# Reading an antibody interface, swap by swap

The target is a putative lumazine-binding protein from Bordetella trematum, possibly one domain of it.

Target sequence: MNAHTQDFSDICDVLQHYFDGLYHGDLTRLAQVFHPQAVYATAVPHEPLILHMEAYFEIVKNRCSPAFKNEARIDEVLSIERVGPVTALAKVRCAIADKRFVDLLSLIRAGGRWQIMAKVFHYELEGGTVA

Its site is mostly helical, bordered by loops and a strand. The binder is an antibody Fv, numbered sequentially along each chain, with its residues marked VH or VL.

Starting design: VH: EVQLQESGPSLVKPSQTLSLTCSVTGDSISLFGWSWIRKFPGNKLEYMGYILGESITNYHPSLKSRISITRDTSKNQYYLQLNSVTTEDTATYYCASVSGEVWGAGTTVTVSS VL: DIVLTQSPATLSVTPGDSVSLSCRASQSVGDNLHWYQQKSHESPRLLIKYTSTRVSGIPSRFSGSGSGTDFTLSINSVETEDFGMYFCQQSYRNKHTFGGGTKLEIK

In silico complex, binder last:
Amino acid sequence: MNAHTQDFSDICDVLQHYFDGLYHGDLTRLAQVFHPQAVYATAVPHEPLILHMEAYFEIVKNRCSPAFKNEARIDEVLSIERVGPVTALAKVRCAIADKRFVDLLSLIRAGGRWQIMAKVFHYELEGGTVA
Amino acid sequence: EVQLQESGPSLVKPSQTLSLTCSVTGDSISLFGWSWIRKFPGNKLEYMGYILGESITNYHPSLKSRISITRDTSKNQYYLQLNSVTTEDTATYYCASVSGEVWGAGTTVTVSS
Amino acid sequence: DIVLTQSPATLSVTPGDSVSLSCRASQSVGDNLHWYQQKSHESPRLLIKYTSTRVSGIPSRFSGSGSGTDFTLSINSVETEDFGMYFCQQSYRNKHTFGGGTKLEIK
Repeated sequence: MNAHTQDFSDICDVLQHYFDGLYHGDLTRLAQVFHPQAVYATAVPHEPLILHMEAYFEIVKNRCSPAFKNEARIDEVLSIERVGPVTALAKVRCAIADKRFVDLLSLIRAGGRWQIMAKVFHYELEGGTVA
Repeated sequence: EVQLQESGPSLVKPSQTLSLTCSVTGDSISLFGWSWIRKFPGNKLEYMGYILGESITNYHPSLKSRISITRDTSKNQYYLQLNSVTTEDTATYYCASVSGEVWGAGTTVTVSS
Repeated sequence: DIVLTQSPATLSVTPGDSVSLSCRASQSVGDNLHWYQQKSHESPRLLIKYTSTRVSGIPSRFSGSGSGTDFTLSINSVETEDFGMYFCQQSYRNKHTFGGGTKLEIK
């Protein structure tokens, strides 16, 4: 079934662009893998932060990227679950500064490509400090 | 499928403002960013800048003092304004998705007195 | 600013030849290097994104390679439809620039 193998490879490519986009603060790379109507959400540490993509991209634009600070990468795909032909969930790990993220990335396939529709995440501070 | 179409004047006088419109039609819901690129006589391309969403812009440094890229989401259009043009701004102007996968046909603008 | 230098400026070949077009960046751009084709009276067409990823619908005779500062577009067995201009473009750190182009022409 070449279609299933191709979809898995395509999702992995999306995740690689996601990791590289975050590491370098690369907005145009992130714009290619995020759906424009995607949601960024977390409730860490205590209050929900829910953003649409423009507000999220402003955060990425305005911060000093991990690449500029020569930070070590810890990018990891923990799991990918497909749900039918056009829906998937990826669980991934990455780091920015002292934050260690686990992201739940919901993906949809539309217009011949996979895009992230929701980024919902948890983070902990390096060394186990409560945030 | 997504289609882009440039529109605007084909002749502009020096010192005036060049204003172009890119109209986006078709299934564009999955696209977030839009660019303007121009081709000079002599087959040189220049990436003029892009807009992501409604307000996140980035411009070529040589144009930053006189370029503006804006968007009207309700009309599904985005715009180029280039102030204080000279004959050196004579070019074919293209709109494209920021990924570079979808392009308009281009519109040729001559700057001449 | 990152300058992209393409060489050669003109490459004259016979259909069936295999060719390589060079793009050199003044500083590292990682894998953020893309290749476009532009034929006379047409819009640019993206061939390769992020160094080596062929865009859907692009013939397999086109391939890209390289990293950092040195990049190559390879065309295996040039066809008559391939003649025209080829541009590299970088997108590192949200800055986008084009190279000066290589003209691929019939010998």

All structures and binding outcomes here are computed, not measured. Each round modifies the best design so far and is compared with it.

## Round 1

The first swap is Y to Q at VL position 50, whose ring packs against target H17, R29 and Q32 and hydrogen-bonds to Q32. With this swap, the binder is expected to bind far less tightly, and no reliable pose emerges. Glutamine can hydrogen-bond but probably cannot replace the broad aromatic surface.

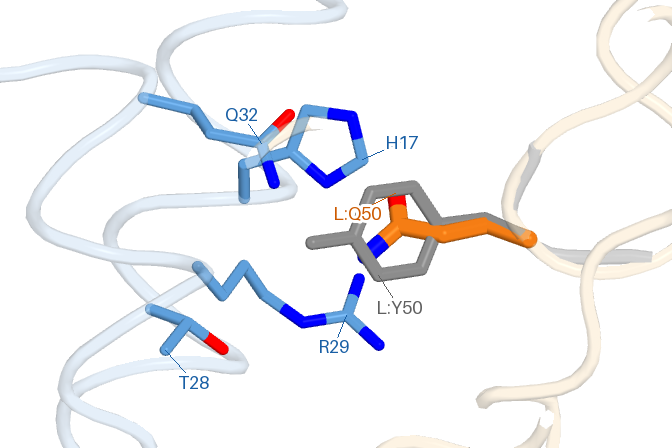
VL Y to Q at position 50, overlaid on the earlier pose near target H17, R29 and Q32, with the old side chain gray, the new one orange and the target blue. Throughout, dashed lines are the polar contacts of just the one model drawn; the description keeps to bonds found in a majority of the models.

## Round 2

VH takes I to L at position 29, which rests on target Q37, and S to F at position 55, which hydrogen-bonds to target E54. The pair probably leaves binding about as tight as before, and is not kept. VH L29 grazes target H35 and P36. VH F55 keeps the backbone bond to target E54, trading the side-chain bond for packing, perhaps an even exchange.

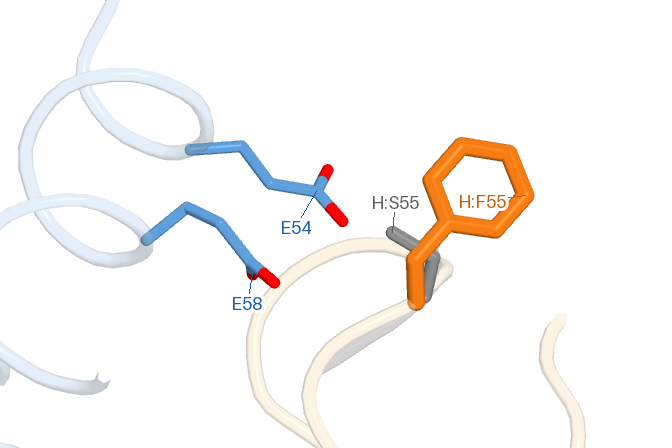
VH S to F at position 55, with target E54 and E58.

## Round 3

Next is I to H at VH position 56, which lies against target E54, F57 and E58. The model expects greatly diminished binding and cannot place the binder with confidence. A polar ring is likely a poor substitute for hydrocarbon beside target F57.

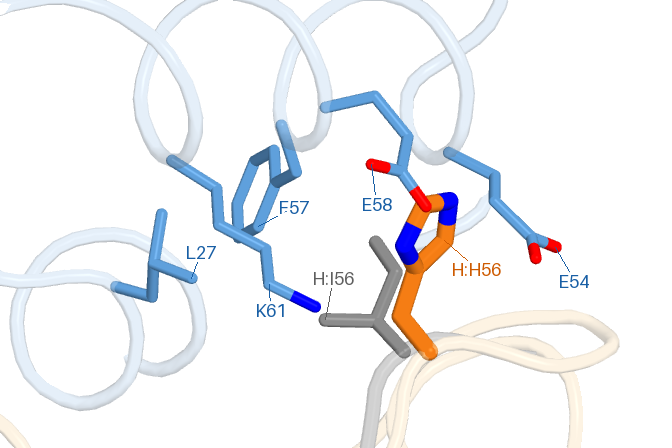
VH I to H at position 56, overlaid on the earlier pose near target E54, F57 and E58.

## Round 4

In VL, Y to Q at position 50 again replaces the ring beside target H17, R29 and Q32. It comes with N to Y at position 94, which bonds to the backbone of target G25 and L27. The predicted interface binds far worse, with no dependable pose. The first swap does that alone, so we learn little about the second.

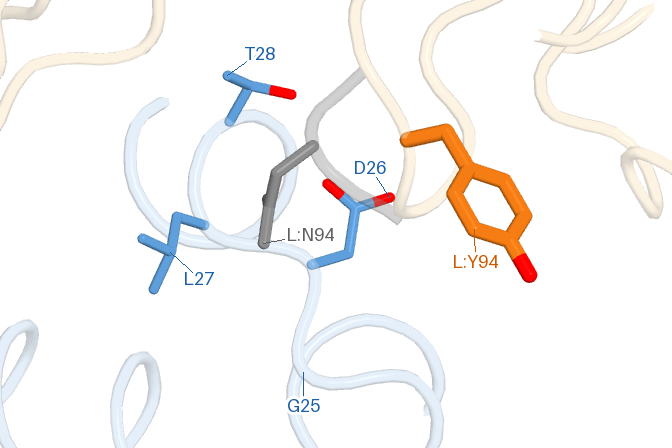
VL N to Y at position 94, overlaid on the earlier pose near target G25, D26 and L27.

## Round 5

This round tries L to N at VH position 31, which only brushes target P36 and R113. The modelled interaction suffers badly, and the pose becomes uncertain. Such light contacts don't explain this; perhaps a hydrophobic residue here supports the loop's shape.

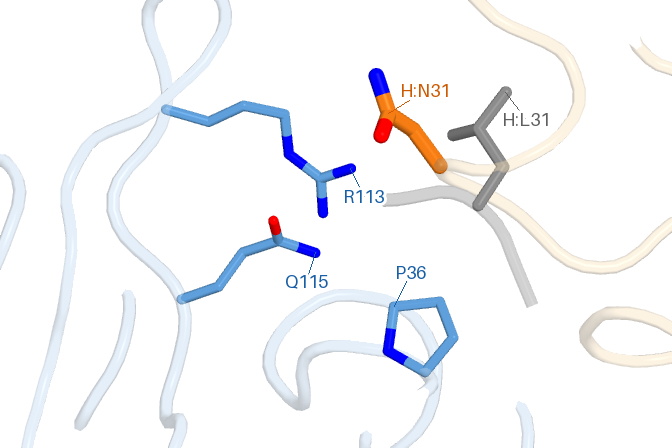
VH L to N at position 31, with target P36, R113 and Q115.

## Round 6

The swap is I to S at VH position 29, the residue resting on target Q37. With it, the binder is expected to bind more tightly, making this the best design so far. Serine merely skims target H35 and P36, so contacts offer little explanation. A small side chain may let the loop settle more easily.

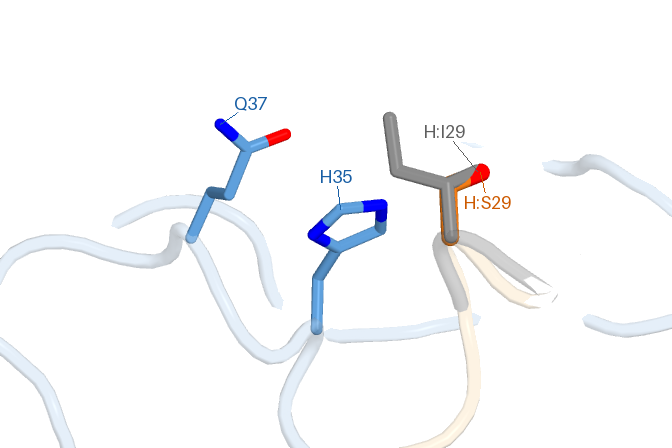
VH I to S at position 29, with target H35 and Q37.

## Round 7

S to D at VH position 55, a hydrogen-bond partner of target E54, joins N to S at VL position 32, which bonds to target R29. Together they probably leave binding much weaker. VL S32 keeps its bond, while VH D55 has no lasting target contact. Repulsion from target E54 is plausible, though neither swap is tested alone.

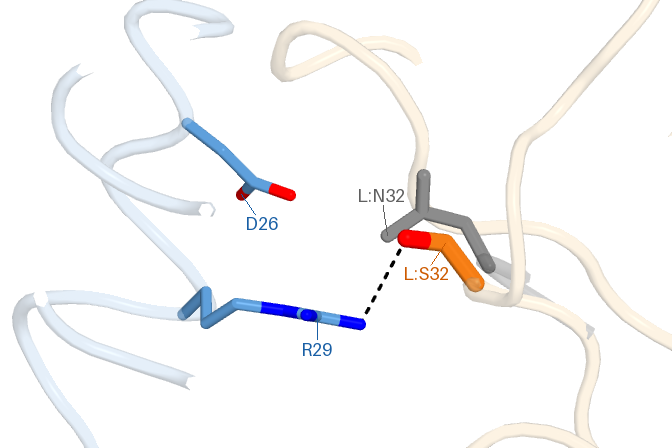
VL N to S at position 32, with target D26 and R29.

## Round 8

VH takes L to I at position 31, at the fringe of target P36 and R113, and S to R at position 55, bonded to target E54. The model expects improved binding, and both swaps carry forward. VH I31 makes the same faint contacts. VH R55 keeps the backbone bond and adds packing and a salt bridge with target E54. Charge pairing is an appealing explanation, but the credit belongs to the pair.

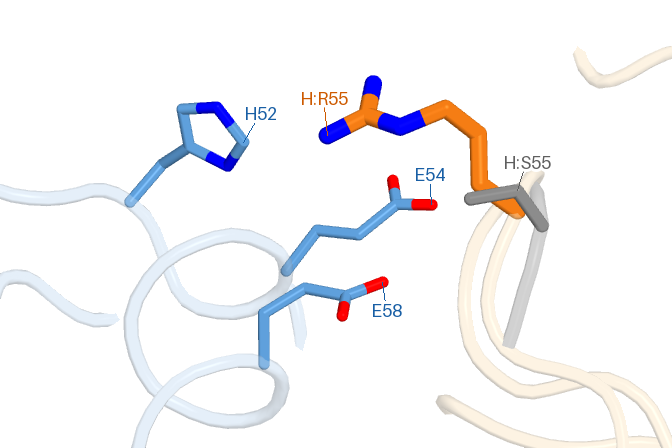
VH S to R at position 55, with target H52, E54 and E58.

## Round 9

Here we have S to F at VH position 99, which sits against target Q32. The predicted interface binds worse. The ring touches target A31 as well as Q32, but VH V98 and VL H96 lose their packing and hydrogen bond, respectively, with target T28. The added bulk seems to displace useful neighbors.

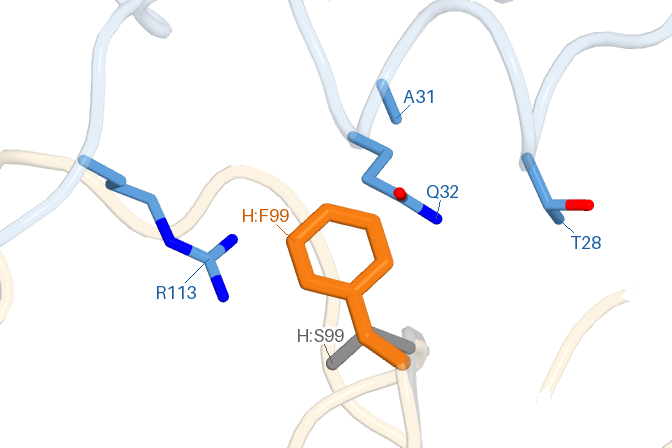
VH S to F at position 99, with target T28, A31 and Q32.

## Round 10

The swap is L to Y at VH position 52, nestled against target L27, A31 and F57. The computed interaction suffers severely, with no convincing pose. This hydrophobic patch probably lacks room for a larger ring and its hydroxyl.

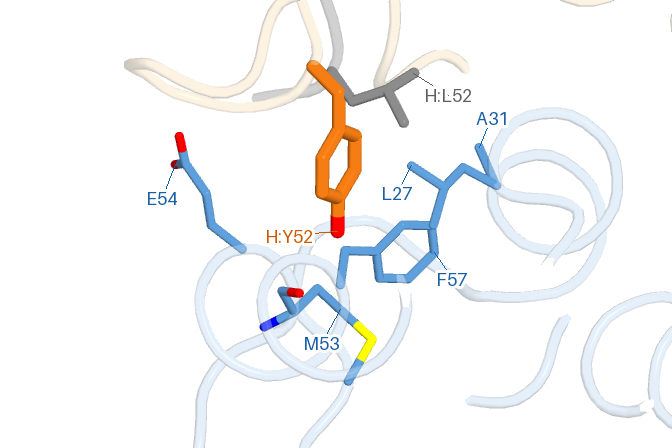
VH L to Y at position 52, overlaid on the earlier pose near target L27, A31 and F57.

## Round 11

Now comes V to I at VH position 98, which leans on target T28. The binder is expected to bind more tightly, so the swap stays. Isoleucine reaches target A31 too, and VL N94 gains a bond to the backbone of target T28, although VH Y50 loses touch with that residue. One extra carbon appears to fill a small gap.

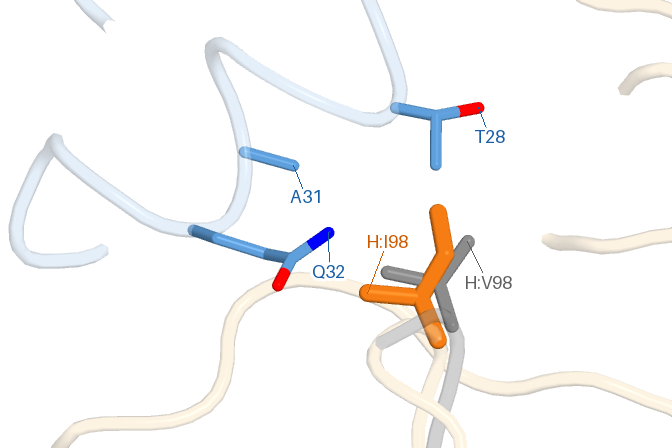
VH V to I at position 98, with target T28, A31 and Q32.

## Round 12

VH takes S to G at position 30, whose backbone bonds to target R113 and Q115, and S to D at position 99, beside target Q32. The pair probably weakens binding. The backbone bonds survive and VH D99 forms a salt bridge with target R113. Packing shifts elsewhere, with some gains, but VH F32 leaves target E54 and VH I98 leaves target A31. Those losses, or glycine's flexibility, may outweigh the new bridge.

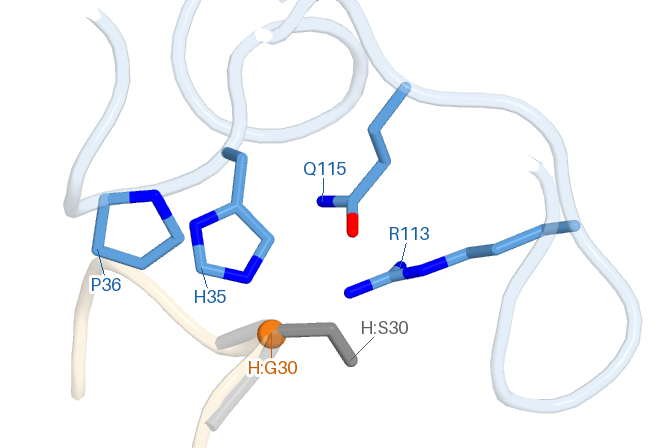
VH S to G at position 30, with target P36, R113 and Q115.

## Round 13

R to E at VH position 55, salt-bridged to target E54, accompanies I to V at VH position 98, packed against target T28 and A31. The model expects sharply diminished binding. VH E55 retains only the backbone bond, and VH V98 no longer reaches target A31. Hydrogen bonds to target T28, H35 and K61 also vanish. Placing like charges together probably compounds the cost of undoing round 11.

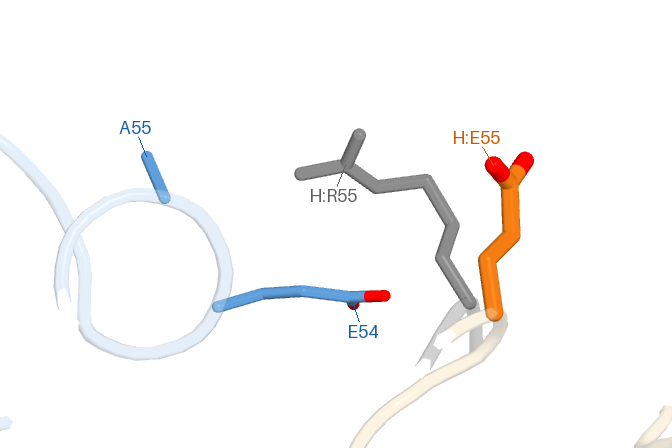
VH R to E at position 55, with target E54 and A55.

## Round 14

VH takes I to Q at position 31, lightly touching target P36 and R113, and R to Y at position 55, paired with target E54. The predicted interface binds much worse. VH Q31 stays peripheral, while VH Y55 lies on target E54 and E58 without a salt bridge. Losing the charge may matter, as may a polar residue at VH position 31, echoing round 5. The effects can't be separated.

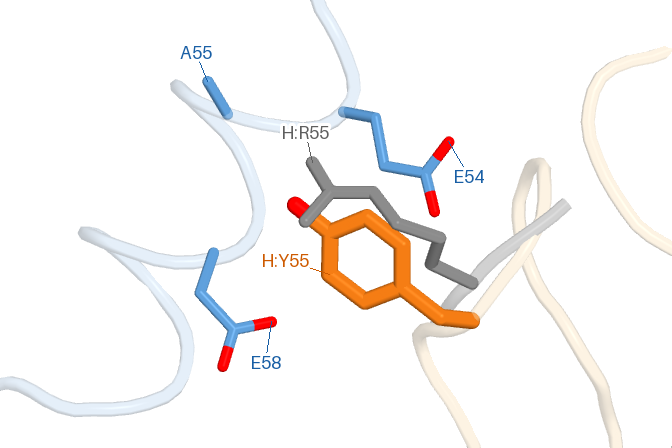
VH R to Y at position 55, with target E54, A55 and E58.

## Round 15

S to D at VH position 29, whose backbone now bonds to target H35, comes with G to K at VH position 53, just grazing target E54. The modelled interaction suffers greatly, and no trustworthy pose is found. Either the added acid or a long side chain in place of glycine could upset these loops.

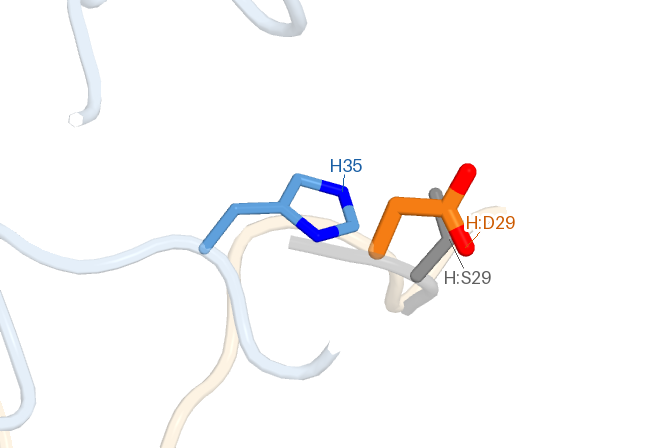
VH S to D at position 29, overlaid on the earlier pose near target H35.

## Round 16

The swap is S to E at VH position 30, held by backbone bonds to target R113 and Q115. With it, the binder is expected to bind less tightly. Glutamate keeps those bonds and packs on target Q115, but forms no salt bridge. VH S29, F32 and I98 lose contact with target H35, E54 and A31, respectively, suggesting that the binder shifts to accommodate it.

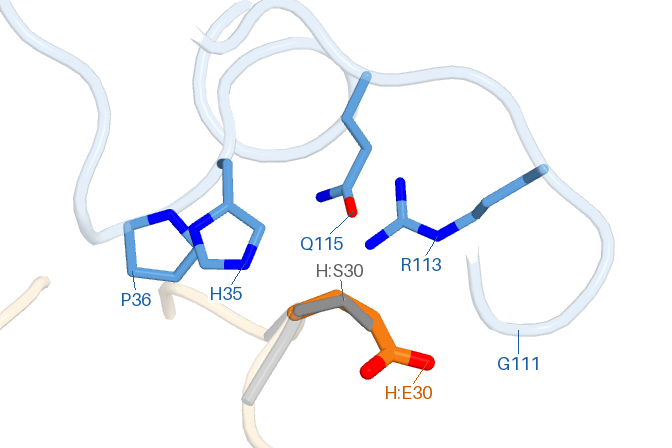
VH S to E at position 30, with target H35, R113 and Q115.

## What this target wants

The best design overall comes from round 11. It carries four VH swaps: I to S at position 29, L to I at 31, S to R at 55 and V to I at 98. Its interface is confidently modelled, and it is predicted to bind far better than the start.

Final design: VH: EVQLQESGPSLVKPSQTLSLTCSVTGDSSSIFGWSWIRKFPGNKLEYMGYILGERITNYHPSLKSRISITRDTSKNQYYLQLNSVTTEDTATYYCASISGEVWGAGTTVTVSS VL: DIVLTQSPATLSVTPGDSVSLSCRASQSVGDNLHWYQQKSHESPRLLIKYTSTRVSGIPSRFSGSGSGTDFTLSINSVETEDFGMYFCQQSYRNKHTFGGGTKLEIK

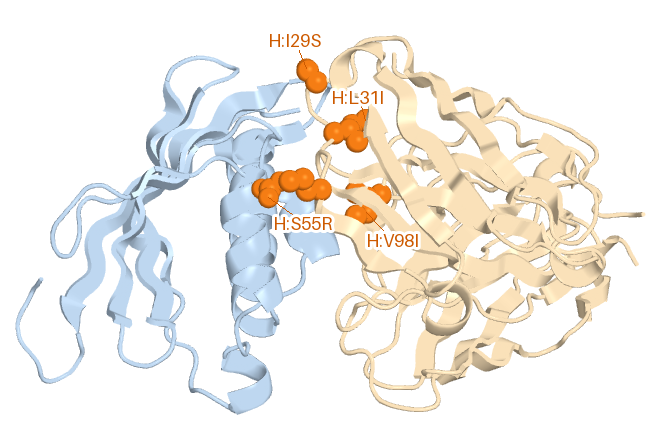
The final complex, with the target pale blue, the binder pale orange and side chains that differ from the start as orange spheres.

The predictions favor closely fitted hydrophobic side chains: VH F32, L52 and I56 around target F57, and VH I98 over target T28 and A31. They also favor aromatic VL Y50 against target H17 and R29. VL D31 and N32 supply polar contacts to target R29, and VL N94 and H96 hydrogen-bond around target T28, though none of these four is tested alone.

At the edges, the predictions prefer serine at VH positions 29, 30 and 99, a hydrophobic residue at VH 31 and, judging from paired swaps, a positive charge at VH 55 facing target E54. They argue against rings at VH 52, 56 and 99, polar amides at VH 31 and acids at VH 30 and 55. An added contact seems to help only when the surrounding fit can accommodate it.